A Nanobody on an Acidic Helix and Its Neighboring Loop: Mutations Followed One Trial at a Time

The target is a DUF7661 domain-containing protein from Oxalobacteraceae, and the sequence used may be a single domain of it. The binder is a nanobody, numbered here sequentially along the chain shown rather than by an antibody scheme.

Target sequence: MPAIKFNVFGRLVQVVHTAEGWRSYYPGADGKRRPASFIIPDFIEEDELVQYLGDLFHESASPGNPEVLRLD

Starting binder sequence: QVQLQESGGGLVQAGGSLRLTCALSERSSSLYAMGWFRQPPGKEREFVASLIVRTGRTHYTDSVKGRFTISRDNAENTLYLQMNSLKTEDTAVYYCAALFPREVDGILGVIYWGQGTQVTVSS

This is the structural model for those sequences.
């Protein structure tokens, strides 16, 4: 259950696949992650996460942060 | 208001075929994905197939690979499930689902469900 990390238009997001589906988090500056209030349905496959997060947060795109990137 | 209407269910003998149809009430450019789920008698609803609207990419649960094909008619705003080589274990209520990346009640991401259509496969 390692977390998958994304840069979502400049905001860091972590996603974990669990037995109950996807769980999403925002990492805090204090090193703690906090649950996010957005939904990734369990039928979204891992290889679709970049595109889904892009559509979900499209209004956050800016010239300085124009896309969603998967990080390691 | 988004509504999904399934049709095409019924009674069929094992080895037979059915084609399910799901009509989405309004065209929307924000529709991200559509899919089919099923609920066998006495069991929880389970994933069957999905289709990503923008790319046409499809995904299937293992038990239906090679037998079921999900497709979408963009002009008709309609999702299909072609079910071939049906088995008695395919008996279930089949539900259409649509995923929108929109906010409802402060939560981003919402799934709309149809009412379901019964598929019964007899031996």
């Amino acid at each position: 259950m390692p977390a998958i990390k994304f840069n979502v238009f400049g905001r860091l997001v972590q996603v974990v696949h669990t037995a109950e589906g996807w769980r999403s988090y925002y990492p805090g500056a204090d090193g703690k992650r906090r649950p996010a209030s957005f939904i990734i349905p369990d039928f979204i496959e891992e290889d679709e996460l970049v595109q889904y997060l892009g559509d979900l947060f499209h209004e956050s795109a800016s010239p300085g942060n124009p896309e969603v990137l998967r990080l390691d | 208001q988004v509504q999904l209407q399934e049709s095409g269910g019924g009674l069929v003998q094992a080895g037979g075929s059915l084609r399910l149809t799901c009509a989405l009430s309004e065209r929307s450019s924000s529709l991200y994905a559509m899919g089919w789920f099923r609920q066998p008698p006495g069991k929880e609803r389970e994933f069957v197939a999905s289709l990503i609207v923008r790319t046409g990419r499809t995904h299937y649960t293992d038990s239906v690979k090679g037998r079921f094909t999900i497709s979408r008619d963009n002009a008709e705003n309609t999702l299909y499930l072609q079910m071939n080589s049906l088995k008695t274990e395919d008996t279930a209520v089949y539900y259409c689902a649509a995923l929108f990346p929109r906010e409802v009640d402060g939560i981003l991401g919402v799934i709309y469900w149809g009412q379901g259509t019964q598929v019964t496969v007899s031996s």

The structures and the binding outcomes described here were all computed, and none of them should be taken as a laboratory result.

The site on the target has two characters. A loop supplies mostly hydrophobic residues, I39, P41, F43 and I44, and ends at the acidic E45. The neighboring helical surface carries D47, E48, Q51, Y52, D55, L56, H58 and E59, so acids there alternate with a few greasy or aromatic patches. In the modelled starting complex, the binder's CDR3 residues L99, I107, L108 and I111 lay along the hydrophobic loop, with framework residues F37 and F47 against F43. P101 met D55 and L56. From CDR1, Y32 reached I44 and the helix. In CDR2, R54 paired with D55 and R57 with D47 and E48, while I52 sat on E48 and H59 on E45.

Trial 1 tested I107Y in CDR3. The binder's I107 packed on the target's I39, a contact between two branched aliphatic side chains. The mutation put a larger aromatic ring with a polar hydroxyl in its place. Should I107Y be adopted, the target is predicted to be held more weakly. The parent sequence stayed as it was. The model gave no trustworthy placement for the variant, so Y107's contacts are unknown; the ring's extra bulk may have suited this spot beside I39 poorly.

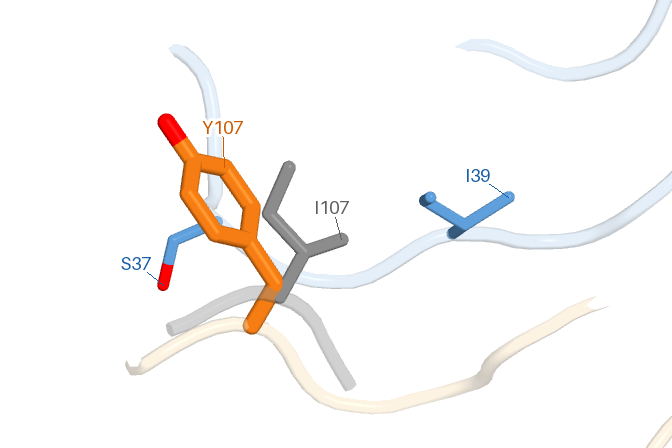
I107Y on the binder, with the old side chain in gray, the new one in orange and the target's S37 and I39 in blue. Each close-up shows one of several predicted models, with close polar atoms joined by dashes; the text follows the consensus of the predictions, so the two can differ.

Trial 2 took E103K, also in CDR3. E103 had no lasting contact with the target, and the mutation reversed its charge. E103K / the target: little or no effect, as predicted. The parent sequence was kept. K103 made no lasting contact either, which probably explains why even a full reversal of charge mattered so little.

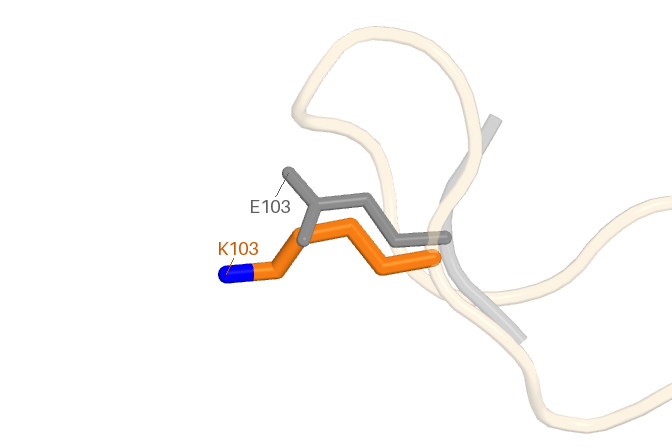
E103K on the binder, where no target residue is close enough to be drawn.

Trial 3 replaced a rigid proline with a more flexible leucine, P101L. The binder's P101 packed on the target's D55 and L56. Should the binder carry P101L, its predicted affinity for the target will hold about steady, and the parent sequence was retained. L101 kept both contacts and added Y52, while Y32 gained an H-bond to D55. Against that, L99 lost I44, and I107 left I39 for S37 and F38. The gains and losses may simply have offset one another.

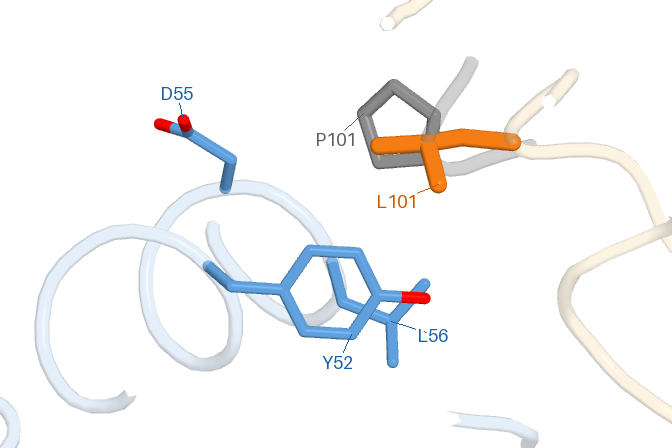
P101L on the binder, with the target's Y52, D55 and L56.

Trial 4 combined I52L + R54S + I111V. In the parent sequence, I52 packed on E48, R54 formed a salt bridge with D55, and I111 packed on P41 and F43. Entry for I52L + R54S + I111V; relative to the parent sequence, predicted binding deteriorates. None of the three was carried forward. No dependable pose emerged for the variant. Serine cannot form the salt bridge that arginine made with D55, which may have contributed, but the trial cannot divide the loss among the three mutations.

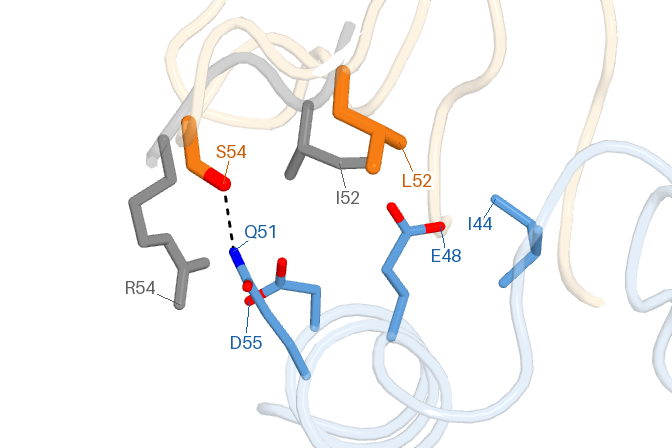
I52L and R54S on the binder, with the target's I44, E48, Q51 and D55.

Trial 5 combined I52Y + E103K + G109P. I52 packed on E48, E103 still had no lasting contact, and G109 only grazed I39, Y52 and L56. Should I52Y + E103K + G109P be adopted, the target is predicted to be held more tightly. All three mutations were carried forward into a new parent sequence. Y52 now packed on I44, E45 and E48 and formed H-bonds to both the backbone and the side chain of E45. P109 packed on I39 and P41, while K103 remained without a lasting contact.

The binder also settled differently on the target. Y32 gained an H-bond to D55 and S50 one to E45; F47 moved from F43 to E45; R57 lost its salt bridge with D47; and L99 lost Y52. Tyrosine's ring and hydroxyl suit a place where hydrophobic and acidic residues meet, a likely part of the gain, though the three mutations were not separated here.

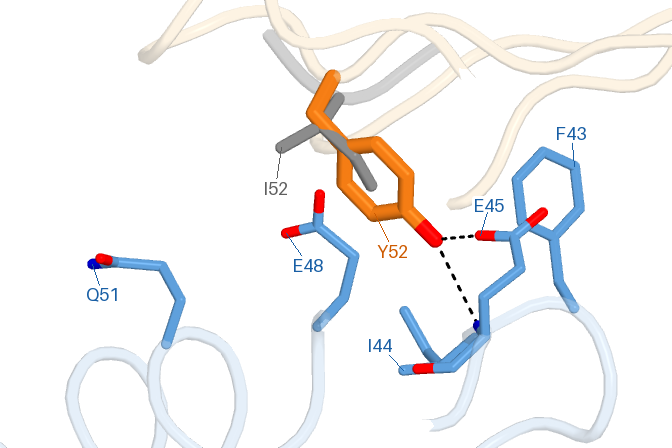
I52Y on the binder, with the target's F43, I44, E45, E48 and Q51.

Trial 6 combined H59L + R102Q + I111L. In the new parent sequence, H59 packed on E45 and E48 and formed an H-bond to E48. R102 had no lasting contact, and I111 packed on F43. H59L + R102Q + I111L / the target: strongly unfavorable, by prediction. The parent sequence was kept. The variant had no reliable pose. Leucine cannot replace histidine's H-bond to E48, a plausible contribution to the loss, but the shares of the three mutations remain unknown.

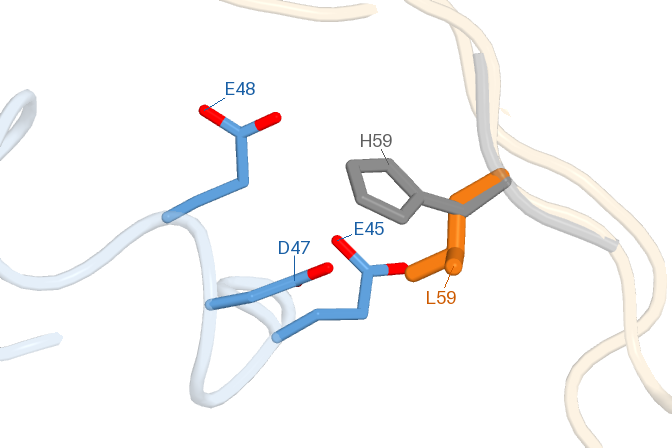
H59L on the binder, the variant laid onto the parent's pose, with the target's E45, D47 and E48.

Trial 7 combined R54Y + R102Y + L108F. R54 held its salt bridge with D55, R102 touched nothing steadily, and L108 packed on I39. Should the binder carry R54Y + R102Y + L108F, its predicted affinity for the target will fall steeply. The parent sequence stayed in place. The variant's placement could not be trusted, so its contacts cannot be compared. Tyrosine lacks arginine's positive charge for D55, and phenylalanine is bulkier than leucine; either change may have hurt, and this trial does not say which.

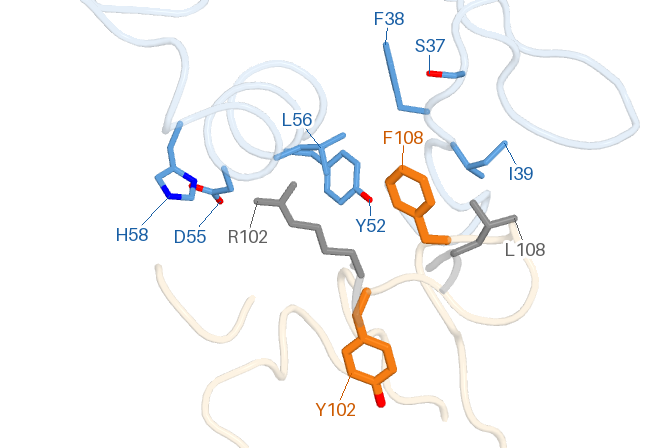
L108F and R102Y on the binder, the variant laid onto the parent's pose, with the target's S37, F38, I39, Y52, D55, L56 and H58.

Trial 8 tested F100L alone. The binder's F100, in CDR3, made no lasting contact with the target. The mutation kept the side chain hydrophobic but removed its ring. Entry for F100L; relative to the parent sequence, predicted binding deteriorates sharply. The mutation was dropped. No credible pose was obtained, and the target contacts do not explain the result. F100 may instead support the binder's own loop, a role that leucine's smaller, nonaromatic side chain might fill less well.

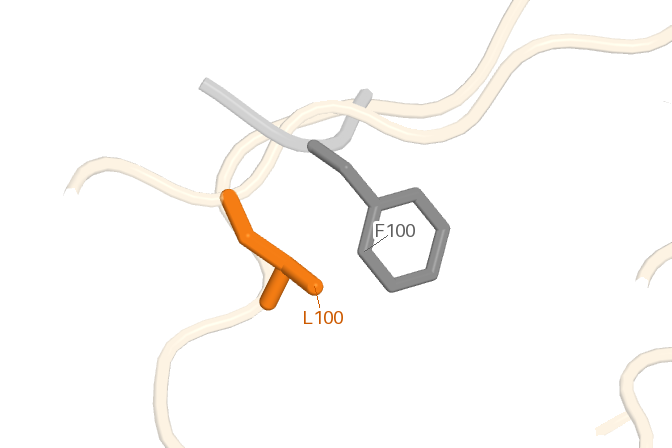
F100L on the binder, where no target residue is close enough to be drawn.

Trial 9 was A97F, which put a large ring where a methyl group had been. The small A97, in CDR3, came only marginally near F43. Should A97F be adopted, the target is predicted to be held more weakly, so the parent sequence remained. F97 did pack on F43, and Y32 gained packing on Q51 and H-bonds to the backbone and side chain of E48. Yet Y32 lost its H-bond to D55, A33 lost F43, and F47 lost E45. The added bulk probably bought its own contact at the expense of neighboring ones.

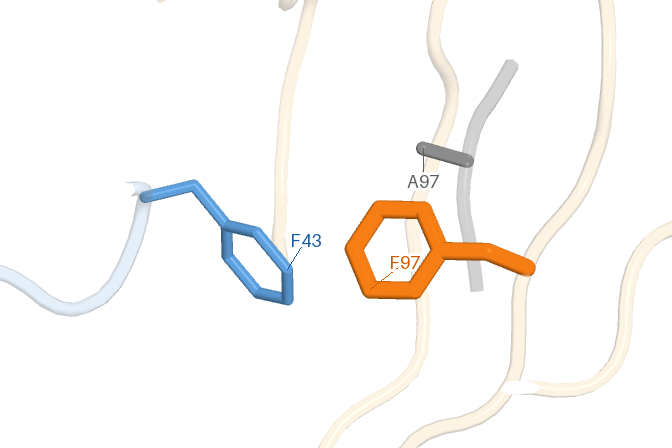
A97F on the binder, with the target's F43.

Trial 10 tested Y52R. Y52 packed on I44, E45 and E48, with H-bonds to the backbone and side chain of E45. Arginine offered a positive charge near two acids, but no aromatic ring. Y52R / the target: strongly unfavorable, by prediction. Y52 was retained. The model could not place the variant with confidence. The likely lesson is that charge attraction did not make up for the lost ring, which had also covered the hydrophobic I44.

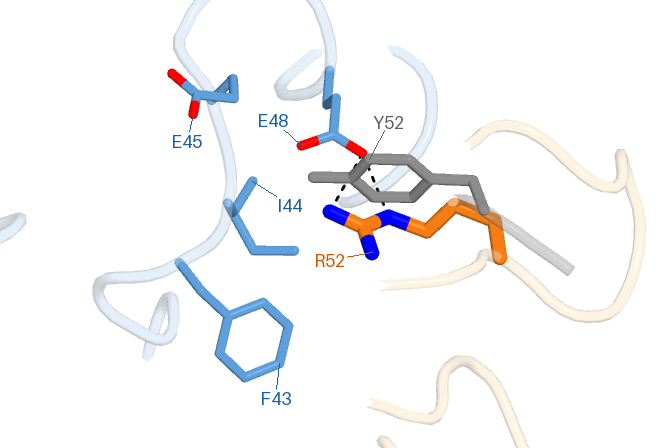
Y52R on the binder, with the target's F43, I44, E45 and E48.

Trial 11 returned to P101L, now in the altered parent sequence. Here P101 packed on Y52 rather than on D55 and L56. Should the binder carry P101L, its predicted affinity for the target will rise. The mutation was carried forward, giving a new parent sequence. L101 packed on D55, and L108 lost its packing on I39. These changes alone do not account for the improvement. Leucine's greater flexibility may have suited the shifted pose.

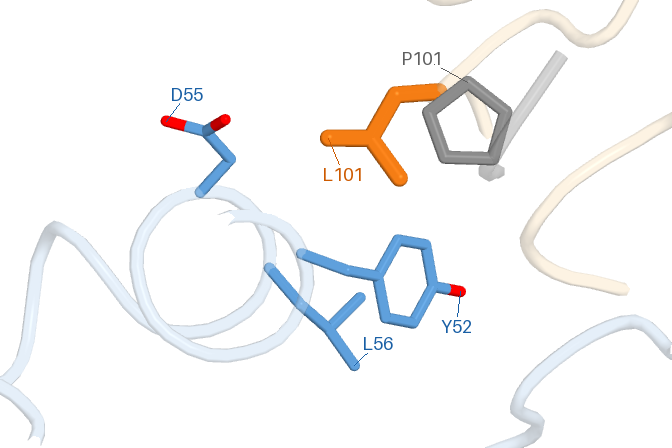
P101L on the binder, with the target's Y52, D55 and L56.

Trial 12 tested L108F by itself. L108 now packed on L56, and the mutation exchanged a compact aliphatic side chain for a broader aromatic one. Entry for L108F; relative to the parent sequence, predicted binding deteriorates sharply. L108 was kept. F108 still packed on L56 and gained a backbone-to-backbone H-bond with I39, while Y52 gained an H-bond to the backbone of F43. However, S50 lost its H-bond to E45, and Y52 its packing there. The larger ring may have displaced contacts elsewhere that mattered more.

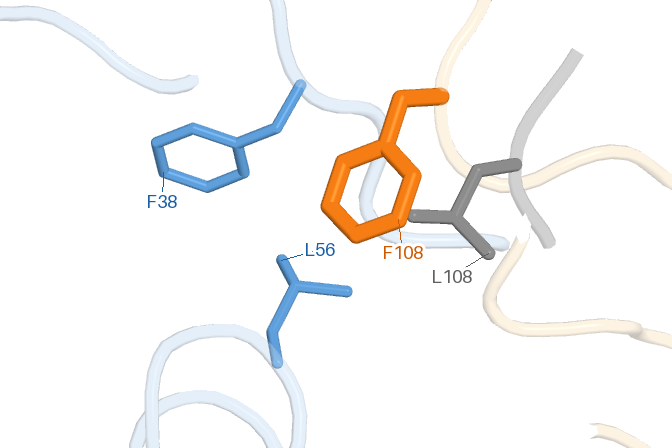
L108F on the binder, with the target's F38 and L56.

Trial 13 tried L108Y at the same position, adding a hydroxyl to the ring. L108 again began packed on L56. Should L108Y be adopted, the target is predicted to be held much more weakly, and the parent sequence stood. Y108 kept L56, formed an H-bond to its backbone, and made a backbone-to-backbone H-bond with I39. F47 regained F43 but lost E45, Y52 gained an H-bond to the backbone of F43, and R57 regained D47. Meanwhile, Y32 lost I44 and S50 lost its H-bond to E45. As with phenylalanine, aromatic bulk is the likely problem, since new local contacts did not rescue the prediction.

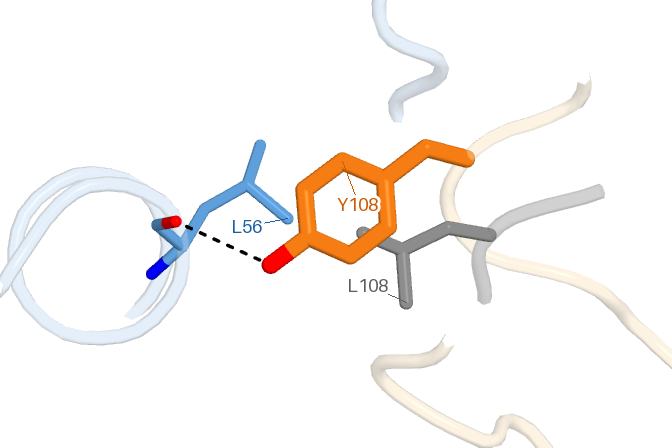
L108Y on the binder, with the target's L56.

Trial 14 tested R54L, removing the positive charge that formed a salt bridge with D55. R54L / the target: little or no effect, as predicted. The parent sequence kept R54. L54 made no lasting contact, but K103 gained a salt bridge with E59. That new charge pair may have compensated for the lost one.

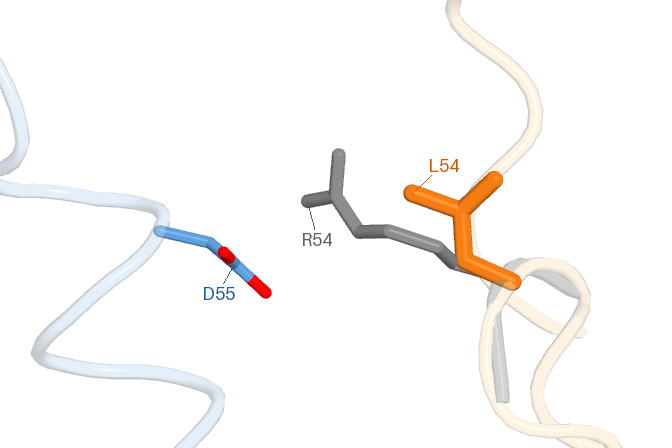
R54L on the binder, with the target's D55.

Trial 15 combined S50T + Y52D + L99M. S50 packed on F43 and formed an H-bond to E45. Y52 covered I44, E45 and E48, with H-bonds to E45's backbone and side chain, and L99 packed on P41 and I44. Should the binder carry S50T + Y52D + L99M, its predicted affinity for the target will fall steeply. All three were set aside. The variant's pose was not reliable. Aspartate would bring a negative charge toward E45 and E48, a probable source of repulsion, though the other two mutations may also have done harm.

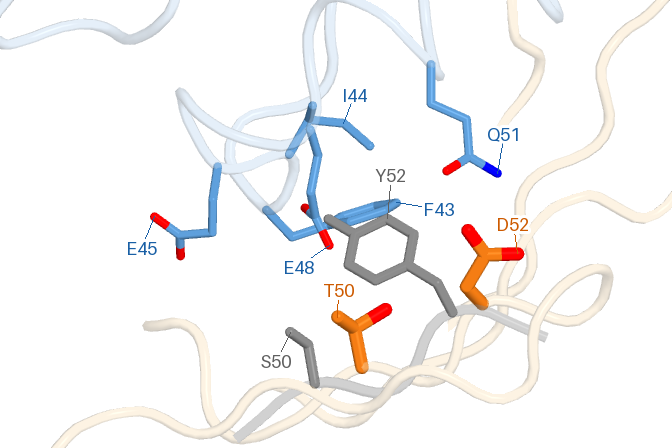
Y52D and S50T on the binder, with the target's F43, I44, E45, E48 and Q51.

Trial 16 combined Y32L + H59Y + L101K. Y32 packed on I44, Y52 and D55 and formed an H-bond to D55. H59 packed on E45 and E48, with an H-bond to E48, and L101 packed on D55. Entry for Y32L + H59Y + L101K; relative to the parent sequence, predicted binding deteriorates sharply. The parent sequence was unchanged. No pose could be relied on. Leucine cannot make Y32's side-chain H-bond to D55, which may be part of the cause, but the loss belongs to the combination.

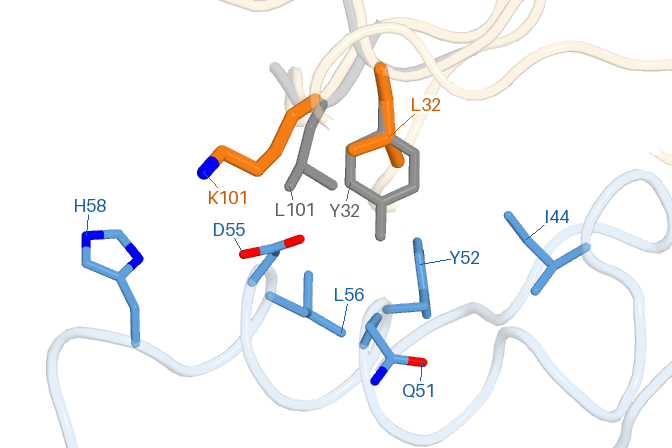
Y32L and L101K on the binder, the variant laid onto the parent's pose, with the target's I44, Q51, Y52, D55, L56 and H58.

Trial 17 brought back I107Y in the changed surroundings. I107 now only brushed I39, where it had packed in the starting complex. Should I107Y be adopted, the target is predicted to be held more tightly. The mutation was carried forward into the parent sequence. Y107 packed on L56 and H58, and K103 gained a salt bridge with E59. In this pose, the aromatic ring probably found a better surface than isoleucine had.

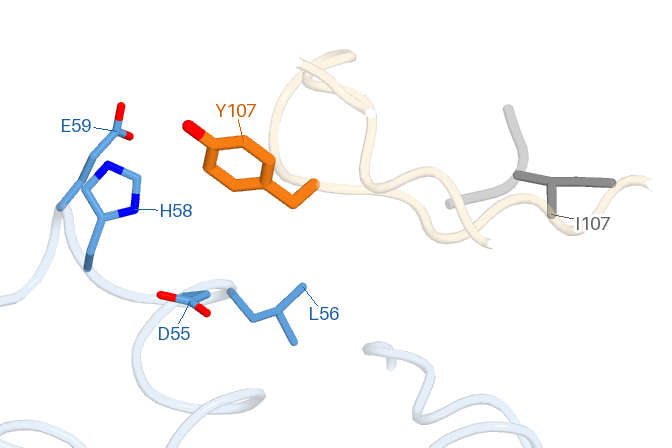
I107Y on the binder, the old binder laid onto the new pose, with the target's D55, L56, H58 and E59.

Trial 18 tested P109G, restoring the glycine of the starting sequence at that position. P109 packed on I39 and P41. P109G / the target: strongly unfavorable, by prediction. P109 stayed. The model offered no firm pose for the variant. Glycine has no side chain to cover I39 and P41 and leaves the loop freer to move, either of which could explain the loss.

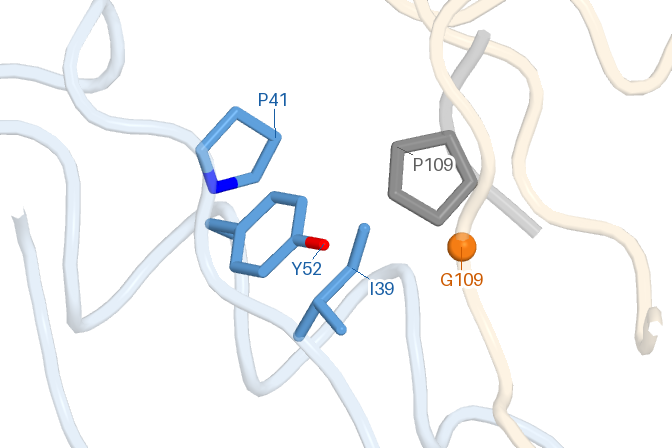
P109G on the binder, with the target's I39, P41 and Y52.

Trial 19 tested L108I, a swap between aliphatic side chains of equal size. L108 made only a marginal contact with I39. Should the binder carry L108I, its predicted affinity for the target will hold about steady. L108 was kept. I108 made no lasting contact, so little was there to be lost, and the change added none of the aromatic bulk tested earlier.

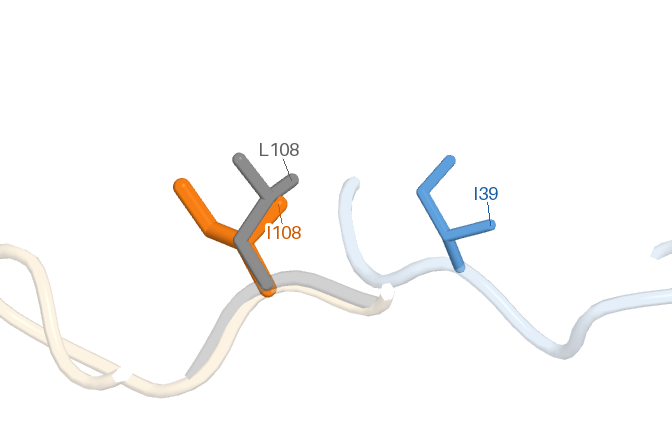
L108I on the binder, with the target's I39.

The best design therefore carried I52Y + P101L + E103K + I107Y + G109P, and was predicted to bind far better than the starting sequence, through a confidently modelled interface.

Final binder sequence: QVQLQESGGGLVQAGGSLRLTCALSERSSSLYAMGWFRQPPGKEREFVASLYVRTGRTHYTDSVKGRFTISRDNAENTLYLQMNSLKTEDTAVYYCAALFLRKVDGYLPVIYWGQGTQVTVSS

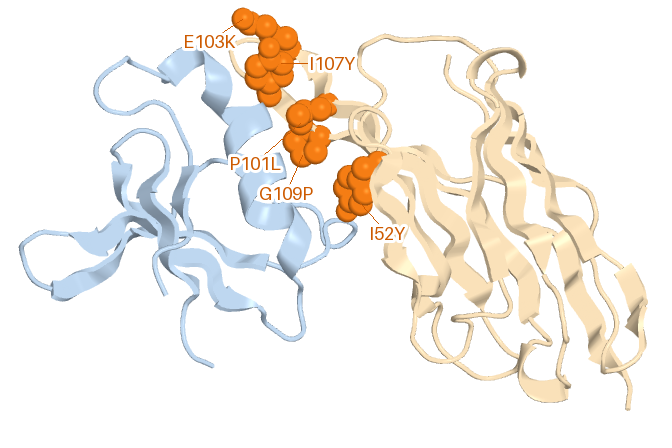
The whole final complex, with the target in pale blue, the binder in pale orange and the side chains that differ from the start as orange spheres.

What the predictions favor at this site is an aromatic and polar CDR2 beside E45 and E48, joined to a well-shaped, largely hydrophobic CDR3. Position 52 favors tyrosine, which can cover I44 and form an H-bond to E45. Arginine there was strongly unfavorable on its own, and aspartate failed within a combination. H59 and S50 are worth keeping for their H-bonds to E48 and E45, as is Y32 for its H-bond to D55, although their replacements were tested only alongside other mutations.

In CDR3, position 109 favors proline against I39 and P41, and position 108 favors a compact aliphatic residue: leucine and isoleucine were nearly equivalent, whereas phenylalanine and tyrosine each brought a large predicted loss. Position 97 should stay small. F100 should stay aromatic, at least in preference to leucine, even though it does not touch the target steadily. L99 and I111 supply hydrophobic contacts to the loop, but their replacements were never isolated.

Positive charge suits the acidic helix where it can find a partner. R57 pairs with E48 and K103 with E59 in the final model, while R54's salt bridge with D55 appears dispensable, since leucine there changed little. Finally, context matters. Leucine at 101 went from neutral to favorable, and tyrosine at 107 from unfavorable to favorable, once the surrounding sequence and pose had changed. The predictions thus favor retesting such positions after a shift in pose, and avoiding added bulk or lost H-bonds where the existing fit is already close.